# Ranking antibody variants against ribonuclease VapC

The starting design is an antibody Fv with no reliably predicted position on its target, ribonuclease VapC from Acidobacteriota. All structures and outcomes here are computed, and none has been tested by experiment.

Target: MKIVLDTNVLVAAMIARGVCADLFERVIADHELMLSPHILGEFERVMISKFKFDKARVERSLALFRRVGQIVMPEPLAEPVCRDRDDDAVLALAQSSGADCLVTGDDDLLILGSFRRIPIISPRTFLTFEPLHDAE

Starting design: VH: QVQLQQSGADLVRPGASVKLSCTASGFVRIATSTHWVKQRPEQGLEWIGRIKDYNISTKYAPKFQDKATLTADTSSNTAYLQLSSLTSEDTAVYYCGRGFSIESWGQGTTLTVSS VL: DIVMTQSQKLMSTSVGDRVSITCKASQIVNKQLAWYQQKPGQSPKPLIYLASIRYTGVPDRFTGSGSGTDFTLTINNVQSDDLADYFCLQGKQDPDTFGAGTKLELK

The two are predicted to dock like this:
């Protein structure tokens, strides 16, 4: 499956062992991780500015993401969907990459339930289902 | 379940500043917004703003833009509302809430601004 | 700002009756509307989200309906425990805005 992991999932996966770390390992092992420059840029900003990781450590994570994921340059959405423009950028990636699901911890995205038939689910929901898309 | 514990009641003088806290416990989602809501006695609810802790994203209602400052501390799951240049109009109960629909609410903090 | 109007400030009813509390948005909010119950000295209690979905533990005599701009909270078989203020909230657009509230009392 083609999976978009929102920035908050990637951040959680890199800062501690847990649900998001397990999810990241499963996605890179068994699925296709879809990424964009927007997600990578936001990851870098959050890791440096909020979590105070040094640049070398953040660059190693970014290098890993570029190695294991597929970088897509999404077309912007025709109309705003979310109250937050950064969330619209994540939806644009999901649409442009042909993602089978979007995994996020962000309530603004989760409240949508789906976007143009792309399911929007939590990390916990992803790991508790086998498989992620039962209809496949 | 998320539980929200707010700081205790406060009595302050006009012109001062105060910092109210809201600590989350239980199952705390990383990218959930914490909202702050003001309620005057016998009045409705006013949304002050929201903060997403994971990326320090803040949004404010226009009338609170110059009154309120929202911050958070990820290590303690605590959000803060700072109110500046206090006047009698700031006397109210202040709630924190979590979730897009604000499905979890703290117990409220009573702030009294009096000479 | 989206103005949320609850045209009825006070409603009197009897135990066993059906009551409908209305909330109107000045702009389309789709289904991004929530309902709350608040009793004196207590924090708001969440009842309904996404216009019509009850939170766990909310009795099924509470129902929400509507989408777009016009919303209704219906209480069937009103009980004395339902004496409270009821507020709507829109979350479609910043700033989040509440209705002024409807107080429900028994005759």
């Amino acid at each position: 499956m083609k999976i978009v992991l929102d920035t908050n999932v990637l951040v959680a996966a890199m800062i501690a062992r847990g649900v998001c770390a397990d999810l990241f390992e499963r996605v890179i092992a068994d699925h296709e991780l879809m990424l964009s420059p927007h997600i990578l840029g936001e990851f870098e900003r959050v890791m440096i500015s909020k979590f105070k990781f040094d640049k070398a450590r953040v660059e190693r994570s970014l290098a890993l993401f570029r190695r294991v994921g597929q970088i897509v340059m999404p077309e912007p959405l025709a109309e705003p969907v979310c109250r937050d423009r950064d969330d619209d950028a994540v939806l644009a990636l999901a649409q442009s990459s042909g993602a089978d699901c979007l995994v996020t911890g962000d309530d603004d995205l989760l409240i949508l339930g789906s976007f143009r038939r792309i399911p929007i689910i939590s990390p916990r929901t992803f790991l508790t289902f086998e498989p992620l898309h039962d209809a496949e | 379940q998320v539980q929200l514990q707010q700081s205790g009641a406060d009595l302050v003088r006009p012109g001062a500043s105060v910092k109210l806290s809201c600590t989350a416990s239980g199952f705390v989602r990383i990218a959930t917004s914490t909202h702050w809501v003001k309620q005057r006695p016998e009045q409705g609810l006013e949304w002050i703003g929201r903060i997403k802790d994971y990326n320090i994203s803040t949004k404010y209602a226009p009338k609170f833009q110059d009154k309120a400052t929202l911050t958070a501390d990820t290590s303690s799951n605590t959000a803060y509302l700072q109110l500046s240049s206090l006047t009698s109009e700031d006397t109210a109960v202040y709630y924190c809430g979590r979730g897009f629909s604000i499905e979890s609410w703290g117990q409220g903090t009573t702030l009294t601004v009096s000479s | 700002d989206i103005v949320m109007t609850q045209s009825q400030k006070l409603m009197s009813t009897s135990v066993g009756d059906r009551v409908s509390i209305t909330c109107k948005a000045s702009q389309i909010v789709n289904k991004q509307l929530a309902w709350y119950q608040q009793k004196p000295g207590q924090s708001p209690k969440p009842l309904i989200y996404l216009a019509s979905i009850r939170y766990t533990g909310v009795p099924d005599r509470f129902t929400g309906s509507g989408s777009g701009t016009d919303f209704t909270l219906t209480i069937n078989n009103v009980q004395s425990d339902d004496l409270a203020d009821y507020f709507c909230l829109q979350g479609k657009q910043d700033p989040d805005t509440f209705g002024a509230g409807t107080k429900l009392e028994l005759k």

Binder residues are marked HC (heavy chain) or LC (light chain), and unmarked residues belong to the target. Numbering runs sequentially along each chain. Each variant is compared with the baseline, the best design so far.

## HC I56D

Problem: What happens when an isoleucine in CDR-H2 becomes aspartate?

Solution: The predicted effect is strongly positive, and this variant becomes the baseline. The binder now takes a defined position, with HC D56 lying against K50 and forming a salt bridge. That charge pair, impossible for isoleucine, probably helps anchor the loop.

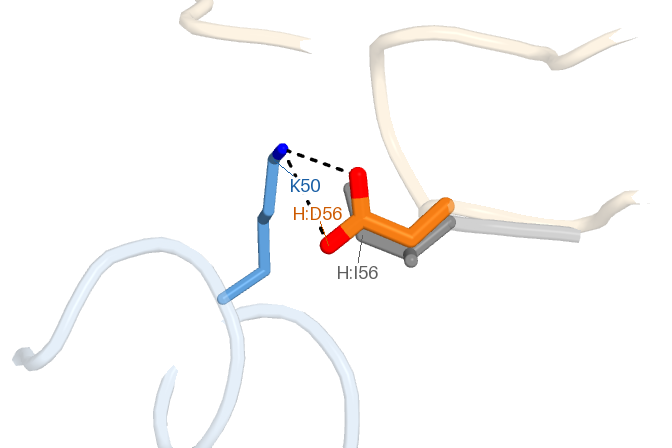
HC I56D beside K50, with the old side chain gray, the new one orange and the target blue. Throughout, dashed lines are the polar contacts of just the one model drawn; some don't hold up in repeat predictions, and the text doesn't count them.

## HC T32N + LC L50W

Problem: How do asparagine in CDR-H1 and tryptophan in CDR-L2 fare together?

Solution: The pair has a strongly negative predicted effect and is dropped. HC position 32 still grazes G105 and D107, and LC position 50 still rests on I111. Tryptophan may be too bulky, but the contacts do not explain the loss.

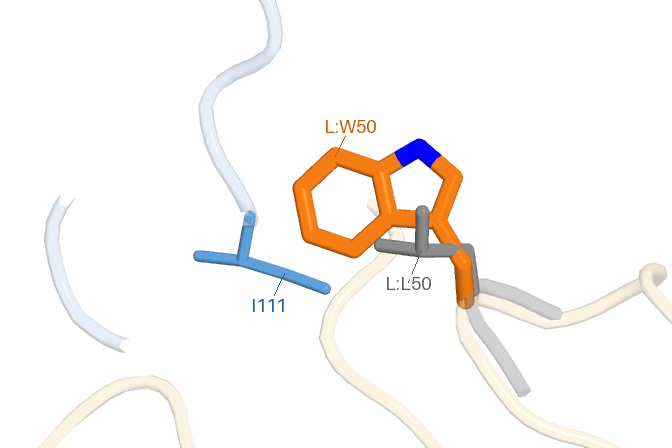
LC L50W beside I111.

## LC D96E

Problem: Does the length of this CDR-L3 acid matter?

Solution: The predicted effect is neutral, so the baseline stands. Both acids form a salt bridge with R83, suggesting that charge matters more than reach here.

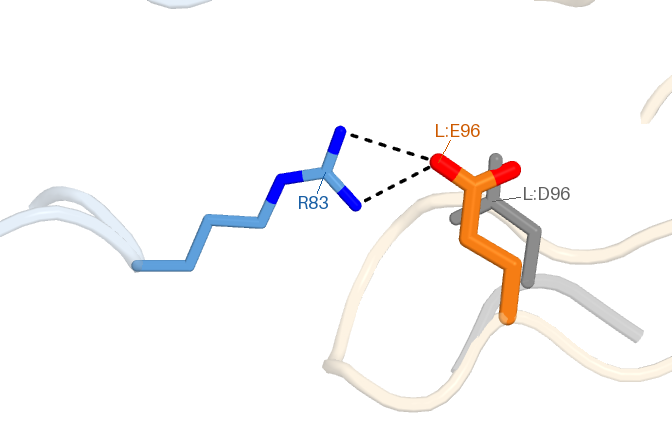
LC D96E beside R83.

## HC R50H

Problem: What if histidine replaces this CDR-H2 arginine?

Solution: The predicted effect is strongly negative, and arginine stays. HC R50 forms salt bridges with D84 and D108, although it lies against the like-charged R83. With histidine, which is shorter and mostly uncharged, the binder has no dependable placement, plausibly because those bridges fail.

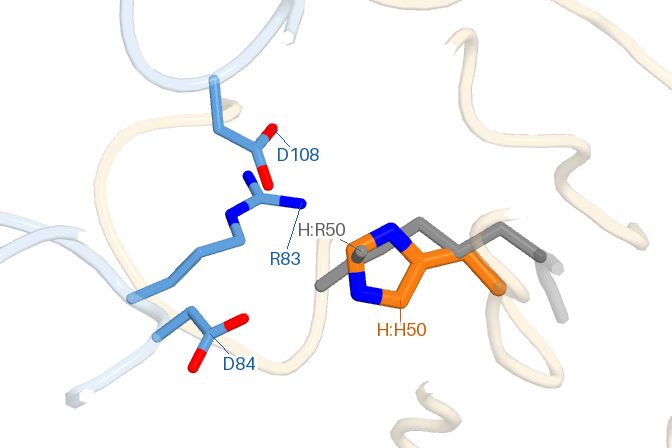
HC R50H with R83, D84 and D108.

## HC K52M

Problem: How does methionine compare with lysine in the same loop?

Solution: This replacement is rejected for a strongly negative predicted effect. HC K52 pairs with D84, D106 and D108, and without it the pose becomes uncertain. Methionine is similar in size, which points to the lost positive charge.

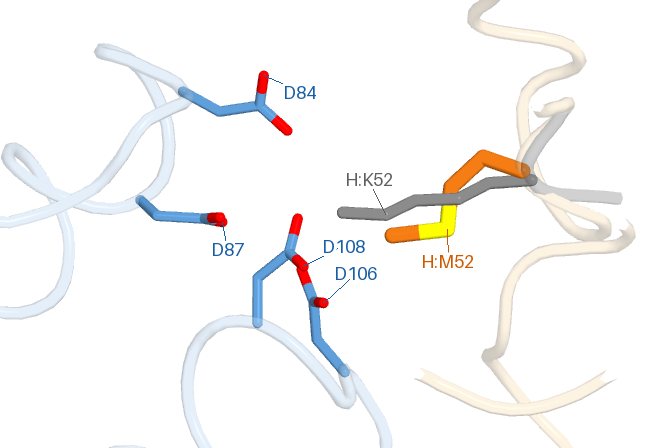
HC K52M laid onto the earlier design's pose, with D84, D87, D106 and D108.

## HC Y54K + HC F100M

Problem: What follows when aromatic residues in CDR-H2 and CDR-H3 become lysine and methionine?

Solution: Together their predicted effect is strongly negative, so both rings stay. In the baseline, HC Y54 rests on N8 and hydrogen bonds to E42, while HC F100 lies against D107 and I111. The variant cannot be placed with confidence, and either replacement could be responsible.

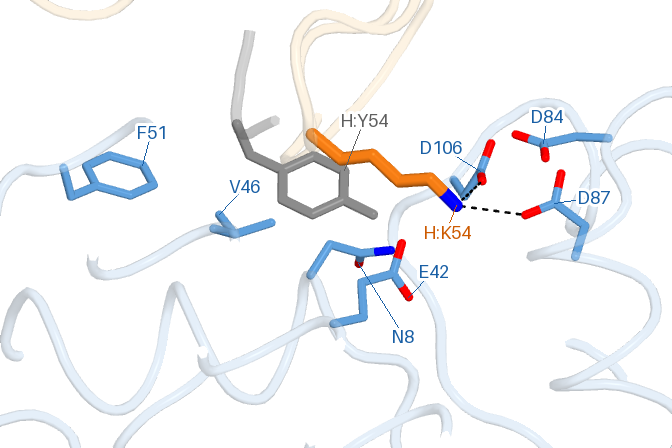
HC Y54K with target residues including N8 and E42.

## HC I30M + HC D56Q

Problem: What do methionine in CDR-H1 and glutamine in CDR-H2 change?

Solution: The baseline holds, as the predicted effect is strongly negative. HC M30 exchanges faint contacts with N8, V11, A12 and I15 for packing against F51, and HC T32 gains packing and a hydrogen bond with D107. However, HC Q56 only brushes K50. The lost salt bridge is a likely cause, though this variant does not isolate it.

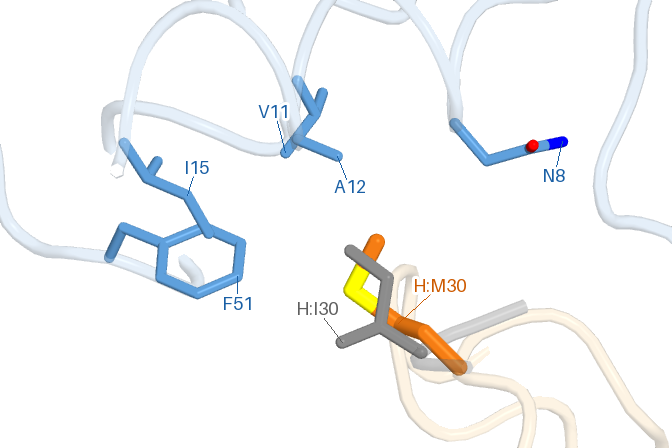
HC I30M with N8, V11, A12, I15 and F51.

## HC T32D + LC L50V

Problem: How does an acid in CDR-H1 combine with valine in CDR-L2?

Solution: The predicted effect is roughly neutral, and neither is kept. HC D32 puts a negative charge near D107, which threonine only grazes, while LC V50 preserves the contact with I111. Elsewhere, HC K52 loses its bridge to D108, HC T74 gains a hydrogen bond to K50, and LC Q32 settles against I111. These shifts may cancel out.

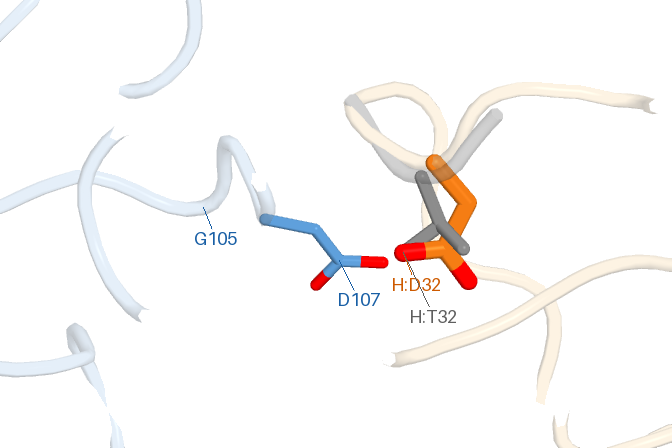
HC T32D with G105 and D107.

## HC D53P + LC D94Y

Problem: What if aspartates in CDR-H2 and CDR-L3 become proline and tyrosine?

Solution: A strongly positive predicted effect makes this the new baseline. LC D94 pairs with R83 but sits near the like-charged D84, whereas LC Y94 lies against both and hydrogen bonds to D84. HC P53 gives up a salt bridge to K50 but keeps the backbone hydrogen bond.

Meanwhile, HC S33 gains a backbone hydrogen bond to D107, and HC R50 loses both its close approach to R83 and its bridge to D108. Less repulsion and a stiffer loop could both help, so neither replacement gets sole credit.

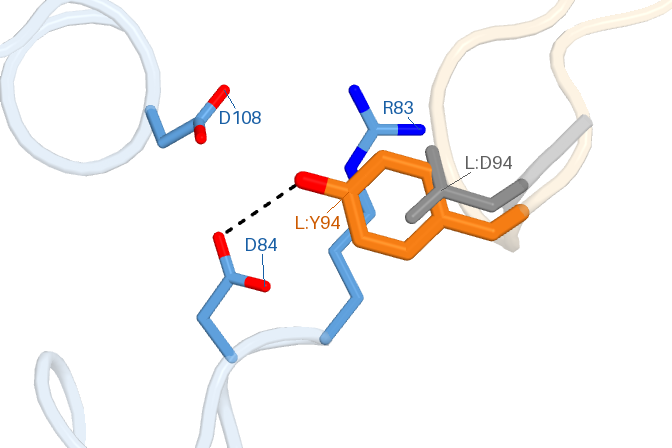
LC D94Y with R83, D84 and D108.

## LC K92H

Problem: How does histidine compare with lysine in CDR-L3?

Solution: There is essentially no predicted effect, and lysine stays. Either residue only skims R83, so this position probably contributes little.

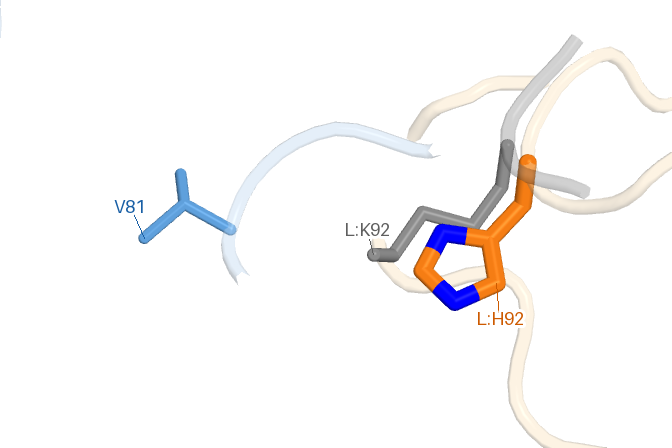
LC K92H with V81.

## LC Q32F

Problem: What does phenylalanine do in place of a CDR-L1 glutamine?

Solution: Its predicted effect is positive, and it joins the baseline. Like glutamine, it makes only light contact with I111 and L112. The differences lie elsewhere: HC R29 now rests on G105, and HC F100 leaves L110 while gaining contact with R83 and a backbone hydrogen bond to D107. The benefit may come indirectly, through a small shift in how the binder sits.

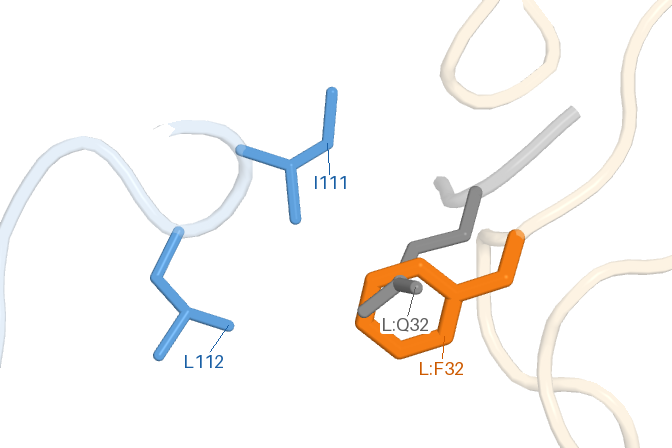
LC Q32F with I111 and L112.

## HC F100T + LC G91H

Problem: What comes of a smaller residue in CDR-H3 and a larger one in CDR-L3?

Solution: The predicted effect is neutral, leaving the baseline unchanged. HC T100 loses the ring's packing against R83 and D108 but still meets D107 and I111. It also hydrogen bonds to D108 and to the backbone of D107 and D108, which may compensate. LC H91 keeps glycine's backbone bond to R83, while HC K52 stops packing against D106.

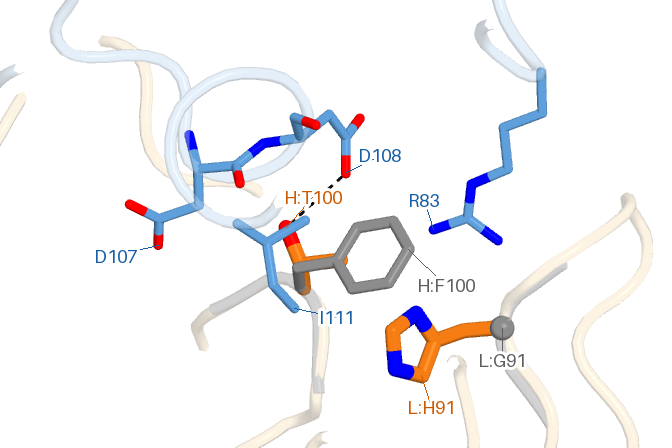
HC F100T + LC G91H with R83, D107, D108 and I111.

## HC F100E

Problem: How does glutamate fare at that CDR-H3 position?

Solution: Here the predicted effect is strongly negative, so phenylalanine remains. Glutamate still contacts D107, D108 and I111, and it forms a salt bridge with R83. It also brings negative charge close to D108, and that repulsion probably outweighs the new bridge.

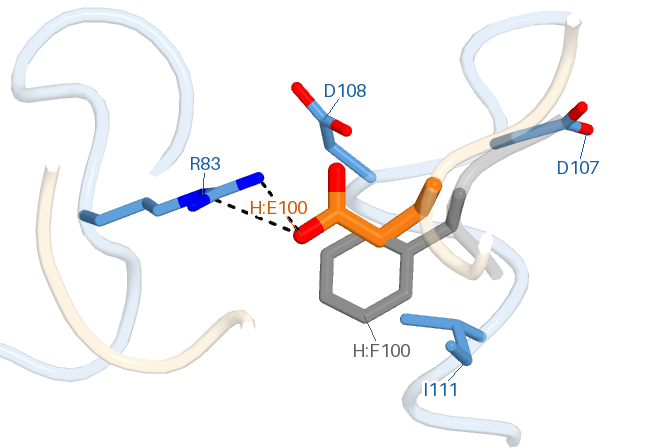
HC F100E with R83, D107, D108 and I111.

## LC L50V

Problem: What does valine in CDR-L2 do on its own?

Solution: Leucine is retained, since the predicted effect is negligible. Both side chains sit against I111, which seems to accept either aliphatic partner.

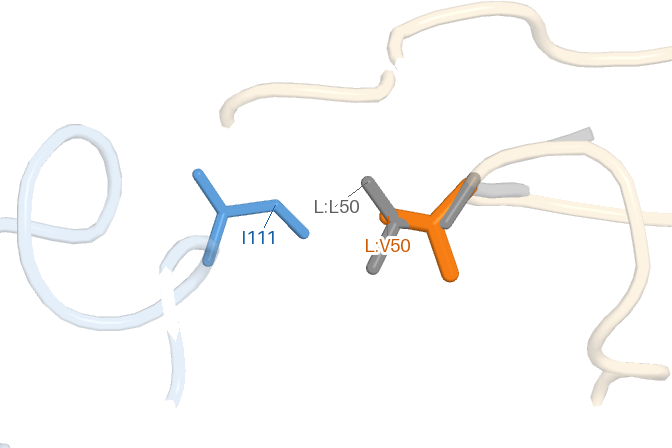
LC L50V beside I111.

## HC S33T

Problem: Does an extra methyl group in CDR-H1 make a difference?

Solution: The predicted effect is about neutral, and serine stays. Threonine keeps the backbone hydrogen bond to D107 and adds one from its side chain. However, packing is lost between HC R29 and G105 and between HC K52 and D106, perhaps offsetting the gain.

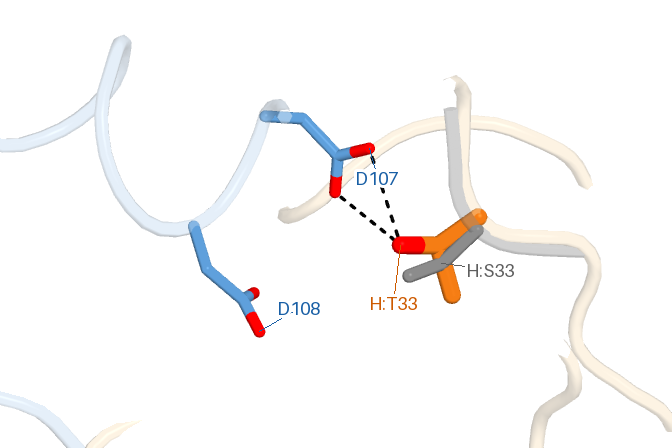
HC S33T with D107 and D108.

## LC D96Y

Problem: What happens when this CDR-L3 aspartate becomes tyrosine?

Solution: The variant has a negative predicted effect and is set aside. Tyrosine replaces the salt bridge to R83 with packing and a hydrogen bond. HC S33 and LC Y94 gain hydrogen bonds to D107 and R83, respectively, but HC R50 and HC K52 lose their bridges to D84, and HC N55 loses its bond to E42. The acid may help hold this wider network in place.

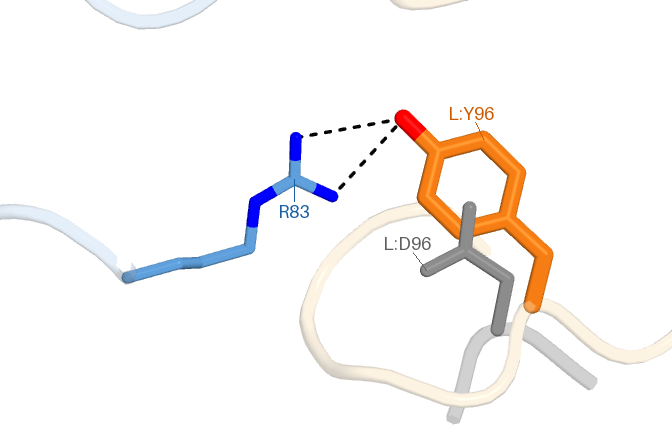
LC D96Y beside R83.

## HC D53P + HC I56D + LC Q32F + LC D94Y

The best design overall carries these four replacements. Their combined predicted effect is strongly positive relative to the start, and the interface is modelled with confidence.

Final design: VH: QVQLQQSGADLVRPGASVKLSCTASGFVRIATSTHWVKQRPEQGLEWIGRIKPYNDSTKYAPKFQDKATLTADTSSNTAYLQLSSLTSEDTAVYYCGRGFSIESWGQGTTLTVSS VL: DIVMTQSQKLMSTSVGDRVSITCKASQIVNKFLAWYQQKPGQSPKPLIYLASIRYTGVPDRFTGSGSGTDFTLTINNVQSDDLADYFCLQGKQYPDTFGAGTKLELK

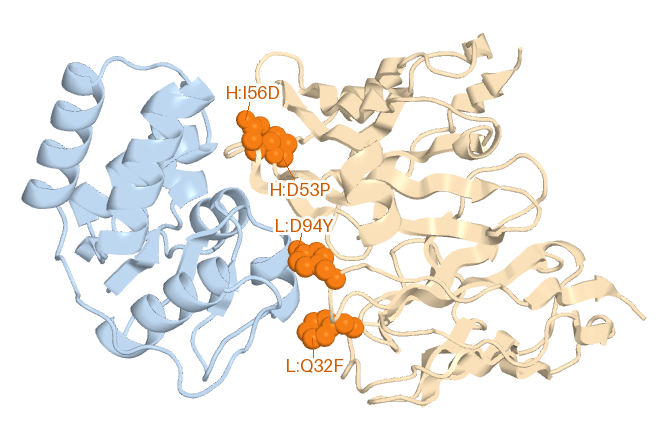
The final complex, with the target pale blue, the binder pale orange and side chains that differ from the start as orange spheres.

## What this target wants from a binder

The predictions favor matching charges patch by patch. The acidic cluster of D84, D87, D106 and D108 calls for long, positive side chains: HC K52 reaches across it, and HC R50 pairs with D84. The target's K50 favors aspartate at HC position 56, while R83 favors either acid at LC position 96.

Around these charges, the best design uses rings and hydrophobic packing. HC Y54 meets N8 and E42, HC F100 lies across D107, D108 and I111, and LC Y94, favored together with HC P53, spans R83 and D84. Near I111, the predictions support phenylalanine at LC position 32 and leucine or valine at LC position 50.

They argue against neutralizing the charged anchors or placing an acid at HC position 100, beside D108. They also suggest judging each new hydrogen bond or salt bridge by the charges around it and the contacts it displaces.